Student: The target is a bacterial asparaginase, with this sequence: MAKRQIALISTGGTIEKTYDELSGVLHNRVSVLDVMLASLQLEGIDIVRVPLLNKDSLDMSDDDHRLIAETAGSMARAHAGVVIVHGTDTLAVTGETTVELLGTPRVPVVLCGAMRPYVMRNTDAVQNLTEALLAVQLVAPGVYVAMHNQVLRFPGVVKDRERGIFVRSAK

The starting minibinder is: SELEDEILPAFFELAYKPGISDEEAAKILLKEFNEKQRKIFKRILKRLIKHNPRYEPLEKFLN

Structure prediction before any mutation:
């Protein structure tokens, strides 16, 4: 049986930071994202890795956000779903840019990030990645963030910086 | 656009396969692509190189 292919676009952020990146020292590189994926039992899907960029989301330009959205669109047209690993500070900017560029993609596009890196004991990285990989298979076509036991659909999502979670925009 | 939607996924699908490096994936596709596809693929590689040091070794294929 052919497995459903999910594109996993990596852009940087706390969710995939290694100890070396946090310390600024280069050593033998092990992709933290690959380590997390190997710890998961992902029945019925294949992950296609798209290492697009590796930036702190606060350092992303408008061109970076647009590149991510465009890449998500291309991958969405060729795969059963798209997950985007992204820094949380401007994740909502990428989510809004993606909806603006694509409208409703034909398959789900789900962004996720983390507040605490994988190397920390109380990391939320594995939780949020797992939730995004499940949500991308279950939600209706659209652009979402999946983190911290929530799935929120763009447009109209912002980061609550005091709580460190995403919420719907107040209206 | 339509050709980019074919070429970009093809690169990542091939480059992700076990035992295939980014360089090997690019080399294979450049051999298989026609002239139009190669032009678009080189533009994609140029953008990847601009945005991610991981792809710097692929600069040799832009000639």
């Amino acid at each position: 049986m052919a497995k459903r292919q999910i594109a996993l676009i990596s852009t940087g952020g706390t969710i995939e930071k290694t100890y070396d990146e946090l310390s600024g020292v280069l050593h033998n590189r092990v992709s933290v994202l690959d380590v997390m994926l190997a710890s998961l039992q992902l029945e019925g899907i294949d992950i296609v890795r798209v290492p697009l960029l590796n930036k702190d989301s606060l350092d992303m330009s408008d061109d970076d956000h647009r590149l991510i959205a465009e890449t998500a669109g291309s991958m969405a047209r060729a795969h059963a779903g798209v997950v985007i690993v992204h820094g949380t500070d401007t994740l909502a900017v990428t989510g809004e840019t993606t909806v603006e560029l694509l409208g409703t993609p034909r398959v789900p596009v789900v962004l996720c990030g983390a507040m605490r890196p994988y190397v920390m004991r109380n990391t939320d990285a594995v939780q949020n990645l797992t939730e995004a990989l499940l949500a991308v298979q279950l939600v209706a076509p659209g652009v979402y963030v999946a983190m911290h036991n929530q799935v929120l659909r763009f447009p109209g999502v912002v980061k609550d910086r005091e709580r460190g979670i995403f919420v719907r925009s107040a209206k | 656009s339509e050709l980019e939607d074919e070429i970009l996924p093809a690169f990542f699908e091939l480059a992700y396969k076990p035992g295939i490096s980014d360089e090997e994936a690019a080399k294979i596709l450049l051999k298989e692509f026609n002239e139009k596809q190669r032009k678009i693929f080189k533009r994609i590689l140029k953008r990847l190189i601009k945005h991610n040091p991981r792809y710097e070794p692929l600069e040799k294929f832009l000639n």

Tutor: The structures and binding outcomes here are all computational predictions, and none has been measured.

Student: In the first trial, what does the binder mutation L8V do to the strength of the complex?

Tutor: It is predicted to strengthen it, so this variant becomes the parent, the design that further mutations are made on and compared with. In the binder's helix 1, L8 rests against the target's T71, whereas the shorter valine meets the target's S74. Elsewhere, binder H51 gains contact with target D64, and binder N52 gains a hydrogen bond to the backbone of target L52. The smaller side chain may let the binder settle more snugly.

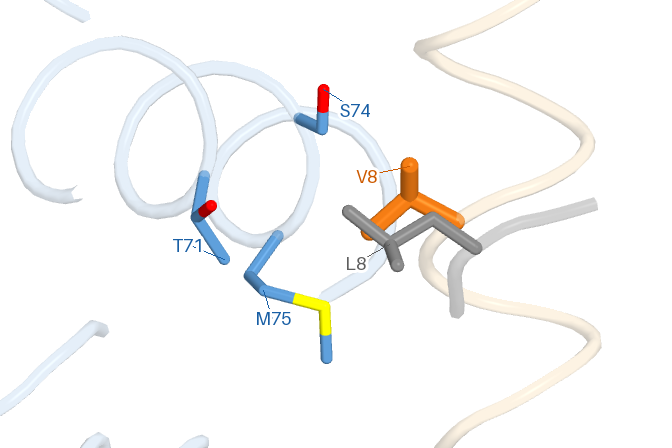
L8V near target T71, S74 and M75, with the old side chain in gray, the new one in orange and the target's residues in blue. These views use one predicted model apiece and draw its polar contacts as dashes; the text counts only contacts that most of the models share.

Student: Say what F12D does to the interaction with the target.

Tutor: It greatly loosens the predicted interaction. F12, in the binder's helix 1, lies on a nonpolar patch formed by the target's V50, P51 and M75. With aspartate, the binder has no reliable placement. A short, charged group probably covers little of that patch and is costly to take out of water.

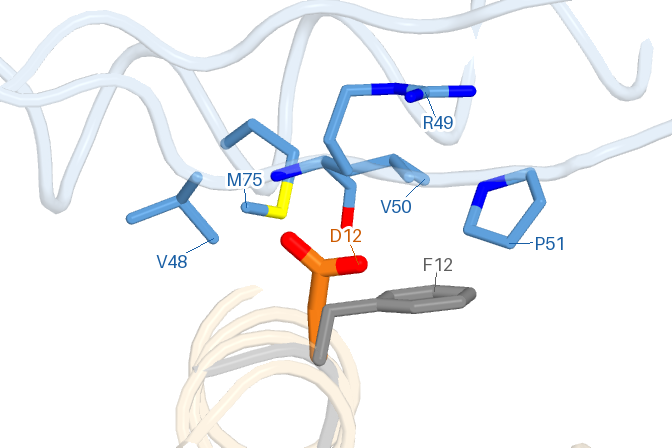
F12D laid onto the parent's pose, with target V48, R49, V50, P51 and M75.

Student: Rate R47G as a change to binding.

Tutor: Very harmful, by the prediction. From the binder's helix 3, R47 forms salt bridges with the target's D63 and E70 and leans on its L67. Glycine has no side chain to do any of this and tends to destabilize helices, which may be why no convincing complex emerges.

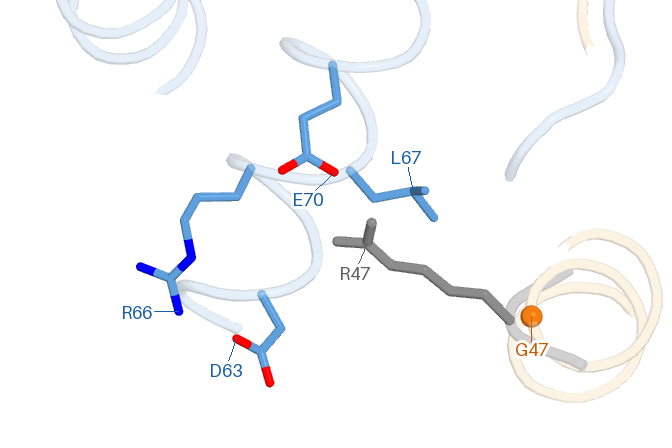
R47G with target D63, R66, L67 and E70.

Student: What does F12M do to the strength of the complex?

Tutor: It weakens the modelled complex sharply, leaving the binder's position uncertain. Methionine is hydrophobic, so that property alone seems insufficient for the target's V50, P51 and M75. A flexible chain may be a poor substitute for the broad, rigid face of phenylalanine.

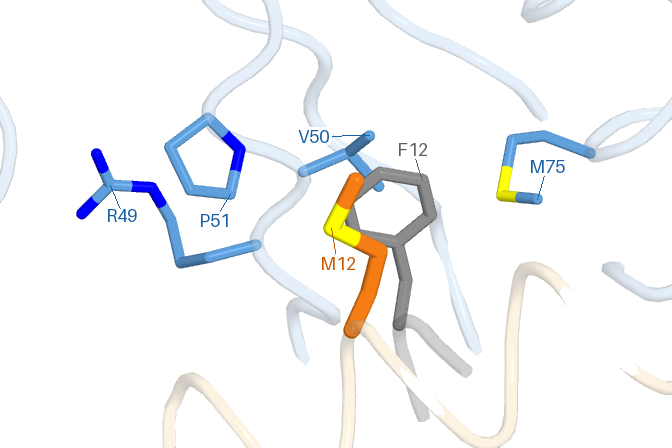
F12M with target R49, V50, P51 and M75.

Student: Say how N52L affects the interaction.

Tutor: It is expected to loosen it severely. N52 sits in the binder's loop after helix 3, touching the target's L52 and hydrogen bonding to the backbone of its P51 and L52. Leucine is similar in size, but its side chain cannot make those bonds, a likely reason the variant finds no dependable fit.

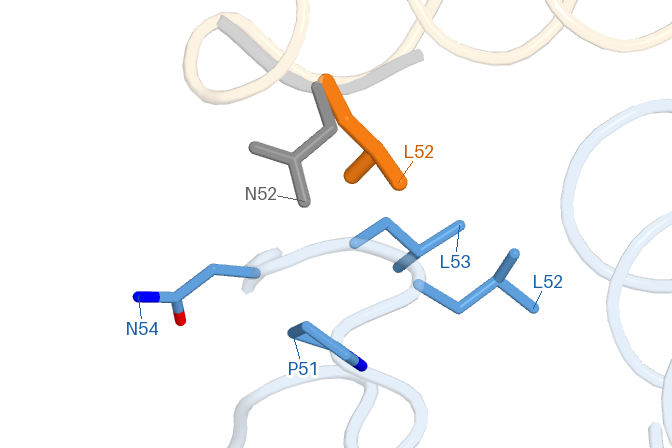
N52L laid onto the parent's pose, with target P51, L52, L53 and N54.

Student: How would you rate V8D?

Tutor: Most likely very harmful to predicted binding, so the parent keeps V8. Valine contacts the target's S74, while the aspartate variant cannot be placed with confidence. Leucine and valine both support a modelled complex, suggesting that this spot against the target's helix suits a nonpolar group better than a charge.

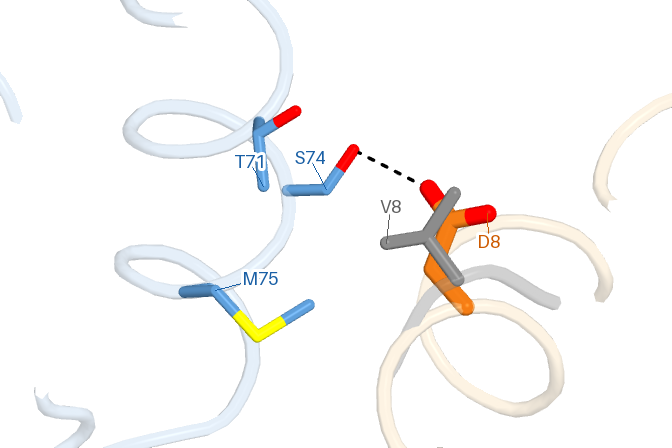
V8D with target T71, S74 and M75.

Student: What does L48P do to the complex?

Tutor: It weakens it greatly in the prediction, and no clear binding arrangement remains. The binder's L48 only grazes the target's L52, so lost contact explains little. More plausibly, proline disrupts helix 3, which presents the binder's R47 and H51 to the target.

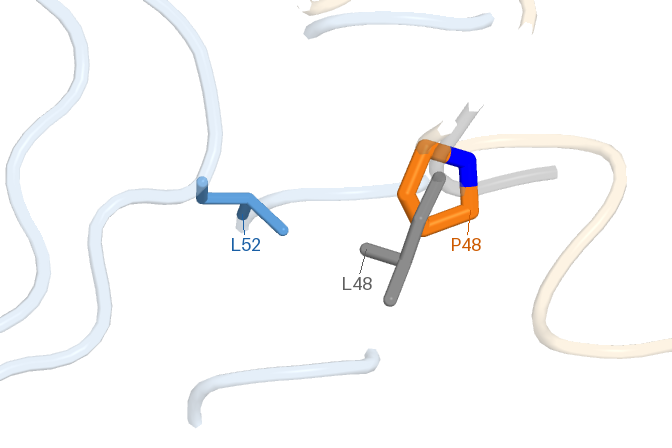
L48P laid onto the parent's pose, with target L52.

Student: Say what E13M does to the interaction.

Tutor: It loosens the computed interaction a great deal. E13, in the binder's helix 1, both touches and hydrogen bonds to H79 in a target loop. Methionine keeps the touch but loses the bond, so the polar pairing appears to be what matters.

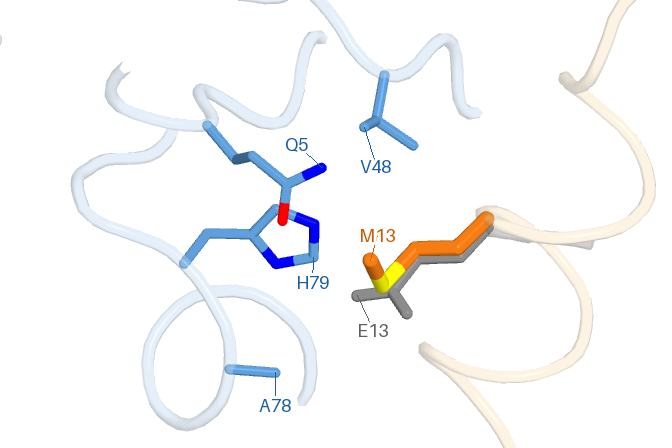
E13M with target Q5, V48, A78 and H79.

Student: Rate Y16D for its effect on binding.

Tutor: Strongly beneficial, by the prediction, and it joins L8V in the parent. In the binder's helix 1, Y16 lies along the target's strand residues I47, V48 and R49, with a hydrogen bond to the I47 backbone. Aspartate stays against V48 and R49 and bonds to the R49 backbone instead. The shorter side chain may fit this strand more easily. Its negative charge could also suit the nearby arginine, although no salt bridge is modelled.

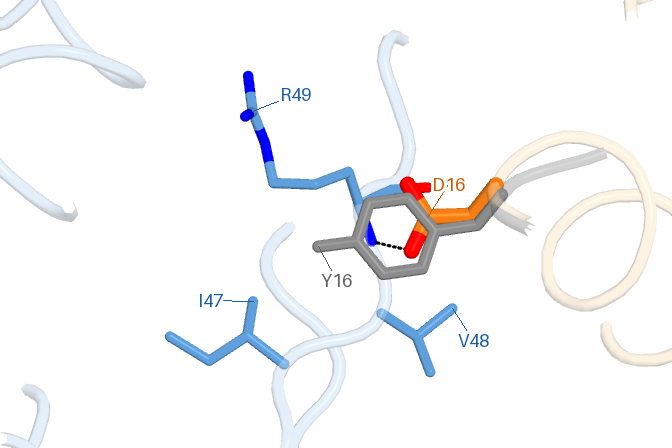
Y16D with target I47, V48 and R49.

Student: What does N52W do to the strength of this new parent's complex?

Tutor: It is predicted to weaken it drastically, with no trustworthy placement of the binder. Tryptophan is probably too bulky to reproduce asparagine's hydrogen bonds to the backbone of target P51 and L52. Together with N52L, this points to a need for a compact polar group in the binder's loop.

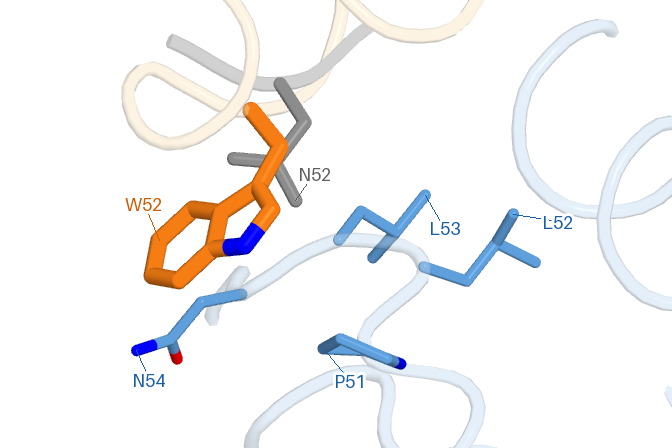
N52W with target P51, L52, L53 and N54.

Student: Say what P9V does to the interaction with the target.

Tutor: It tightens the predicted interaction and is carried forward with L8V and Y16D. P9, in the binder's helix 1, touches the target's S74, M75 and A78, while valine touches just M75 and A78. The contacts alone do not explain the gain. Valine may fit that nonpolar pair better, and it restores the backbone NH that proline lacks, which could steady the helix.

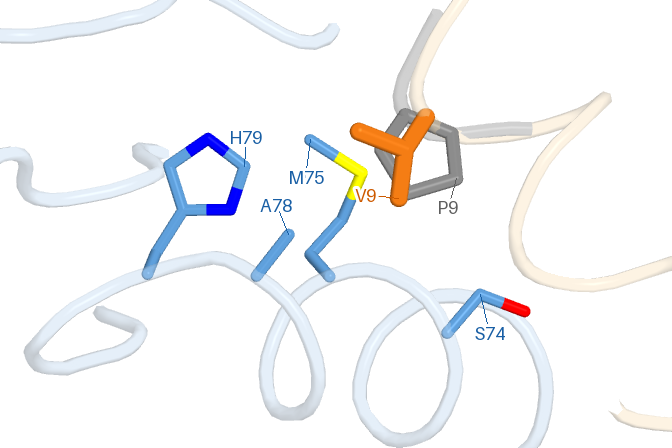
P9V with target S74, M75, A78 and H79.

Student: How does V9F rate at that same position?

Tutor: Very harmful to modelled binding, so V9 stays. Phenylalanine keeps the target's M75 and A78 and also reaches its S74 and H79, but the neighbors pay for it. Binder D5 loses its packing against target R77, binder V8 against target S74, and binder F12 against target M75. The large ring seems to wedge the helices apart.

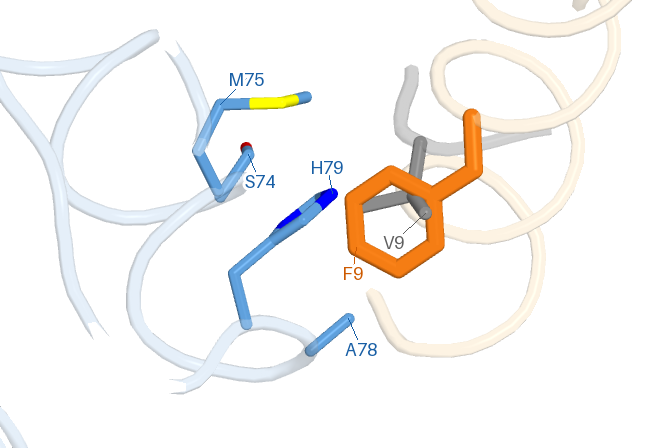
V9F with target S74, M75, A78 and H79.

Student: What does E6K do to the strength of the complex?

Tutor: Nothing notable is predicted, and the parent keeps E6. Neither residue makes lasting contact with the target from this spot in helix 1, which probably explains why reversing the charge is tolerated. Binder F12 does lose contact with target M75, without evident cost.

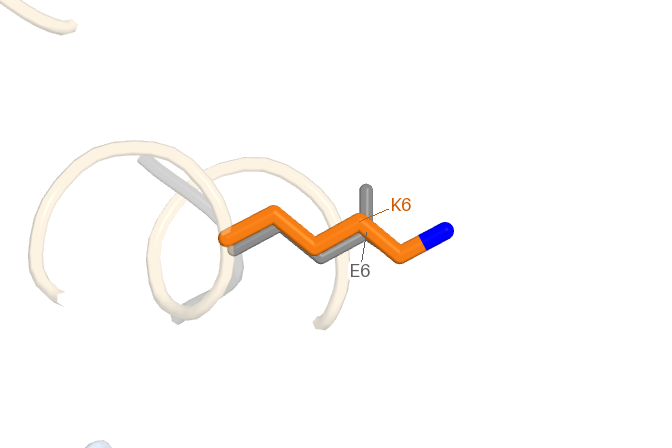
E6K, with no target residue close enough to be drawn.

Student: Say how F12H affects the interaction.

Tutor: It is computed to loosen it greatly, and how the binder would sit is unclear. Histidine offers a flat ring, but a smaller and more polar one, to the target's V50, P51 and M75. Alongside the aspartate and methionine trials, this suggests the patch wants a side chain that is both aromatic and nonpolar.

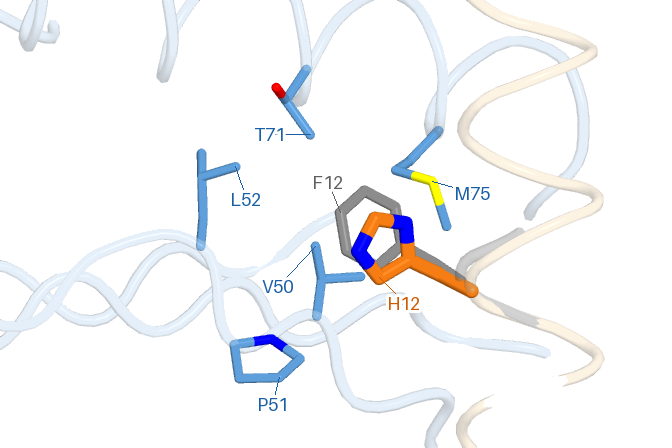
F12H laid onto the parent's pose, with target V50, P51, L52, T71 and M75.

Student: Rate D5F as a change to binding.

Tutor: Most likely very harmful, as the prediction yields no credible complex. D5, early in the binder's helix 1, nestles against the target's S74 and R77, hydrogen bonding to the serine and forming a salt bridge with the arginine. Phenylalanine can form neither bond, and its bulk may crowd this polar site.

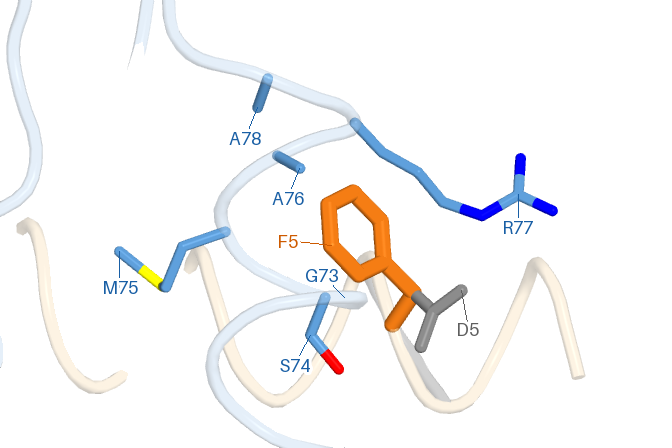
D5F laid onto the parent's pose, with target G73, S74, M75, A76, R77 and A78.

Student: What does K50L do to the complex?

Tutor: Its predicted strength stays about the same, and the mutation is not kept. K50, in the binder's helix 3, forms a salt bridge with the target's D63, whereas leucine makes no consistent contact. That bridge seems dispensable, perhaps because the binder's R47 and H51 already engage the same aspartate.

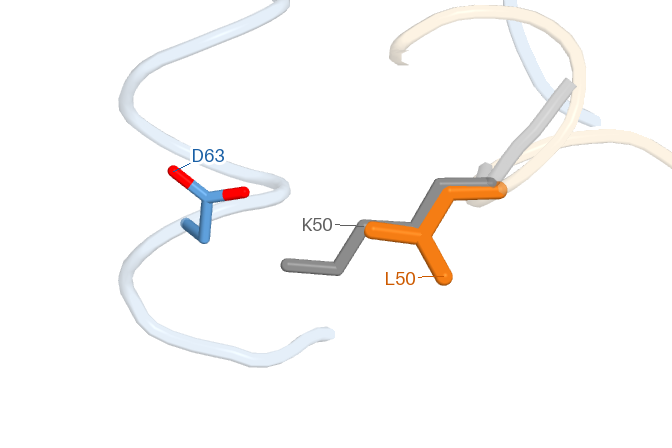
K50L with target D63.

Student: Say what R47Y does to the interaction.

Tutor: It loosens the modelled interaction sharply. Tyrosine still rests on the target's L67 but gives up the salt bridges to its D63 and E70. Binder H51 also loses its hydrogen bond to target D63 and its contact with target D64. Since glycine and tyrosine both fare poorly, arginine's charge and reach look more important than simply filling the space.

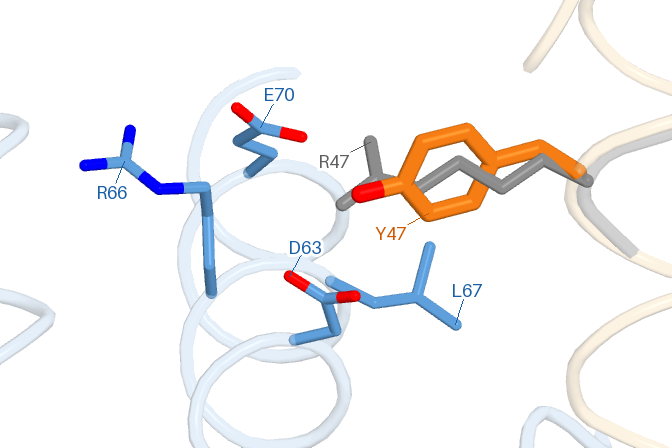
R47Y with target D63, R66, L67 and E70.

Student: Which design comes out best overall?

Tutor: The one carrying L8V, P9V and Y16D. It is predicted to bind far better than the starting design, and its interface is modelled with confidence. Its sequence is: SELEDEIVVAFFELADKPGISDEEAAKILLKEFNEKQRKIFKRILKRLIKHNPRYEPLEKFLN

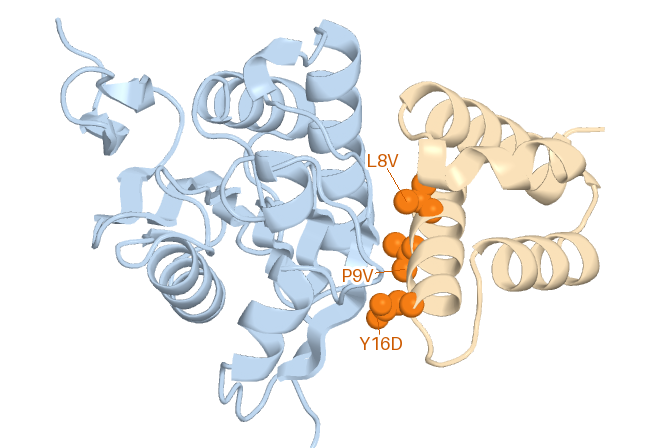
The whole final complex, with the target in pale blue, the binder in pale orange and the side chains that differ from the start as orange spheres.

Student: So what does this target want from a binder?

Tutor: Along the binder's helix 1, the predictions favor a nonpolar center: F12 on the target's V50, P51 and M75, with compact valines at positions 8 and 9 against the target's helix. Around that center they favor acidic side chains that can hydrogen bond, with binder D5 at target S74 and R77, binder E13 at target H79, and binder D16 at the backbone of target R49.

Further along, they favor the positive charge of binder R47 between target D63 and E70, and the small amide of binder N52 against the backbone of target P51 and L52. The binder's H51, R54 and Y55 also make contacts, but no trial tests them, while its positions 6 and 50 tolerate the mutations tried.

The predictions argue against a negative charge at binder positions 8 or 12, a flexible or polar replacement for F12, a large ring at 9, proline within helix 3, and trading away the polar bonds at 5, 13, 47 or 52 for hydrophobic bulk.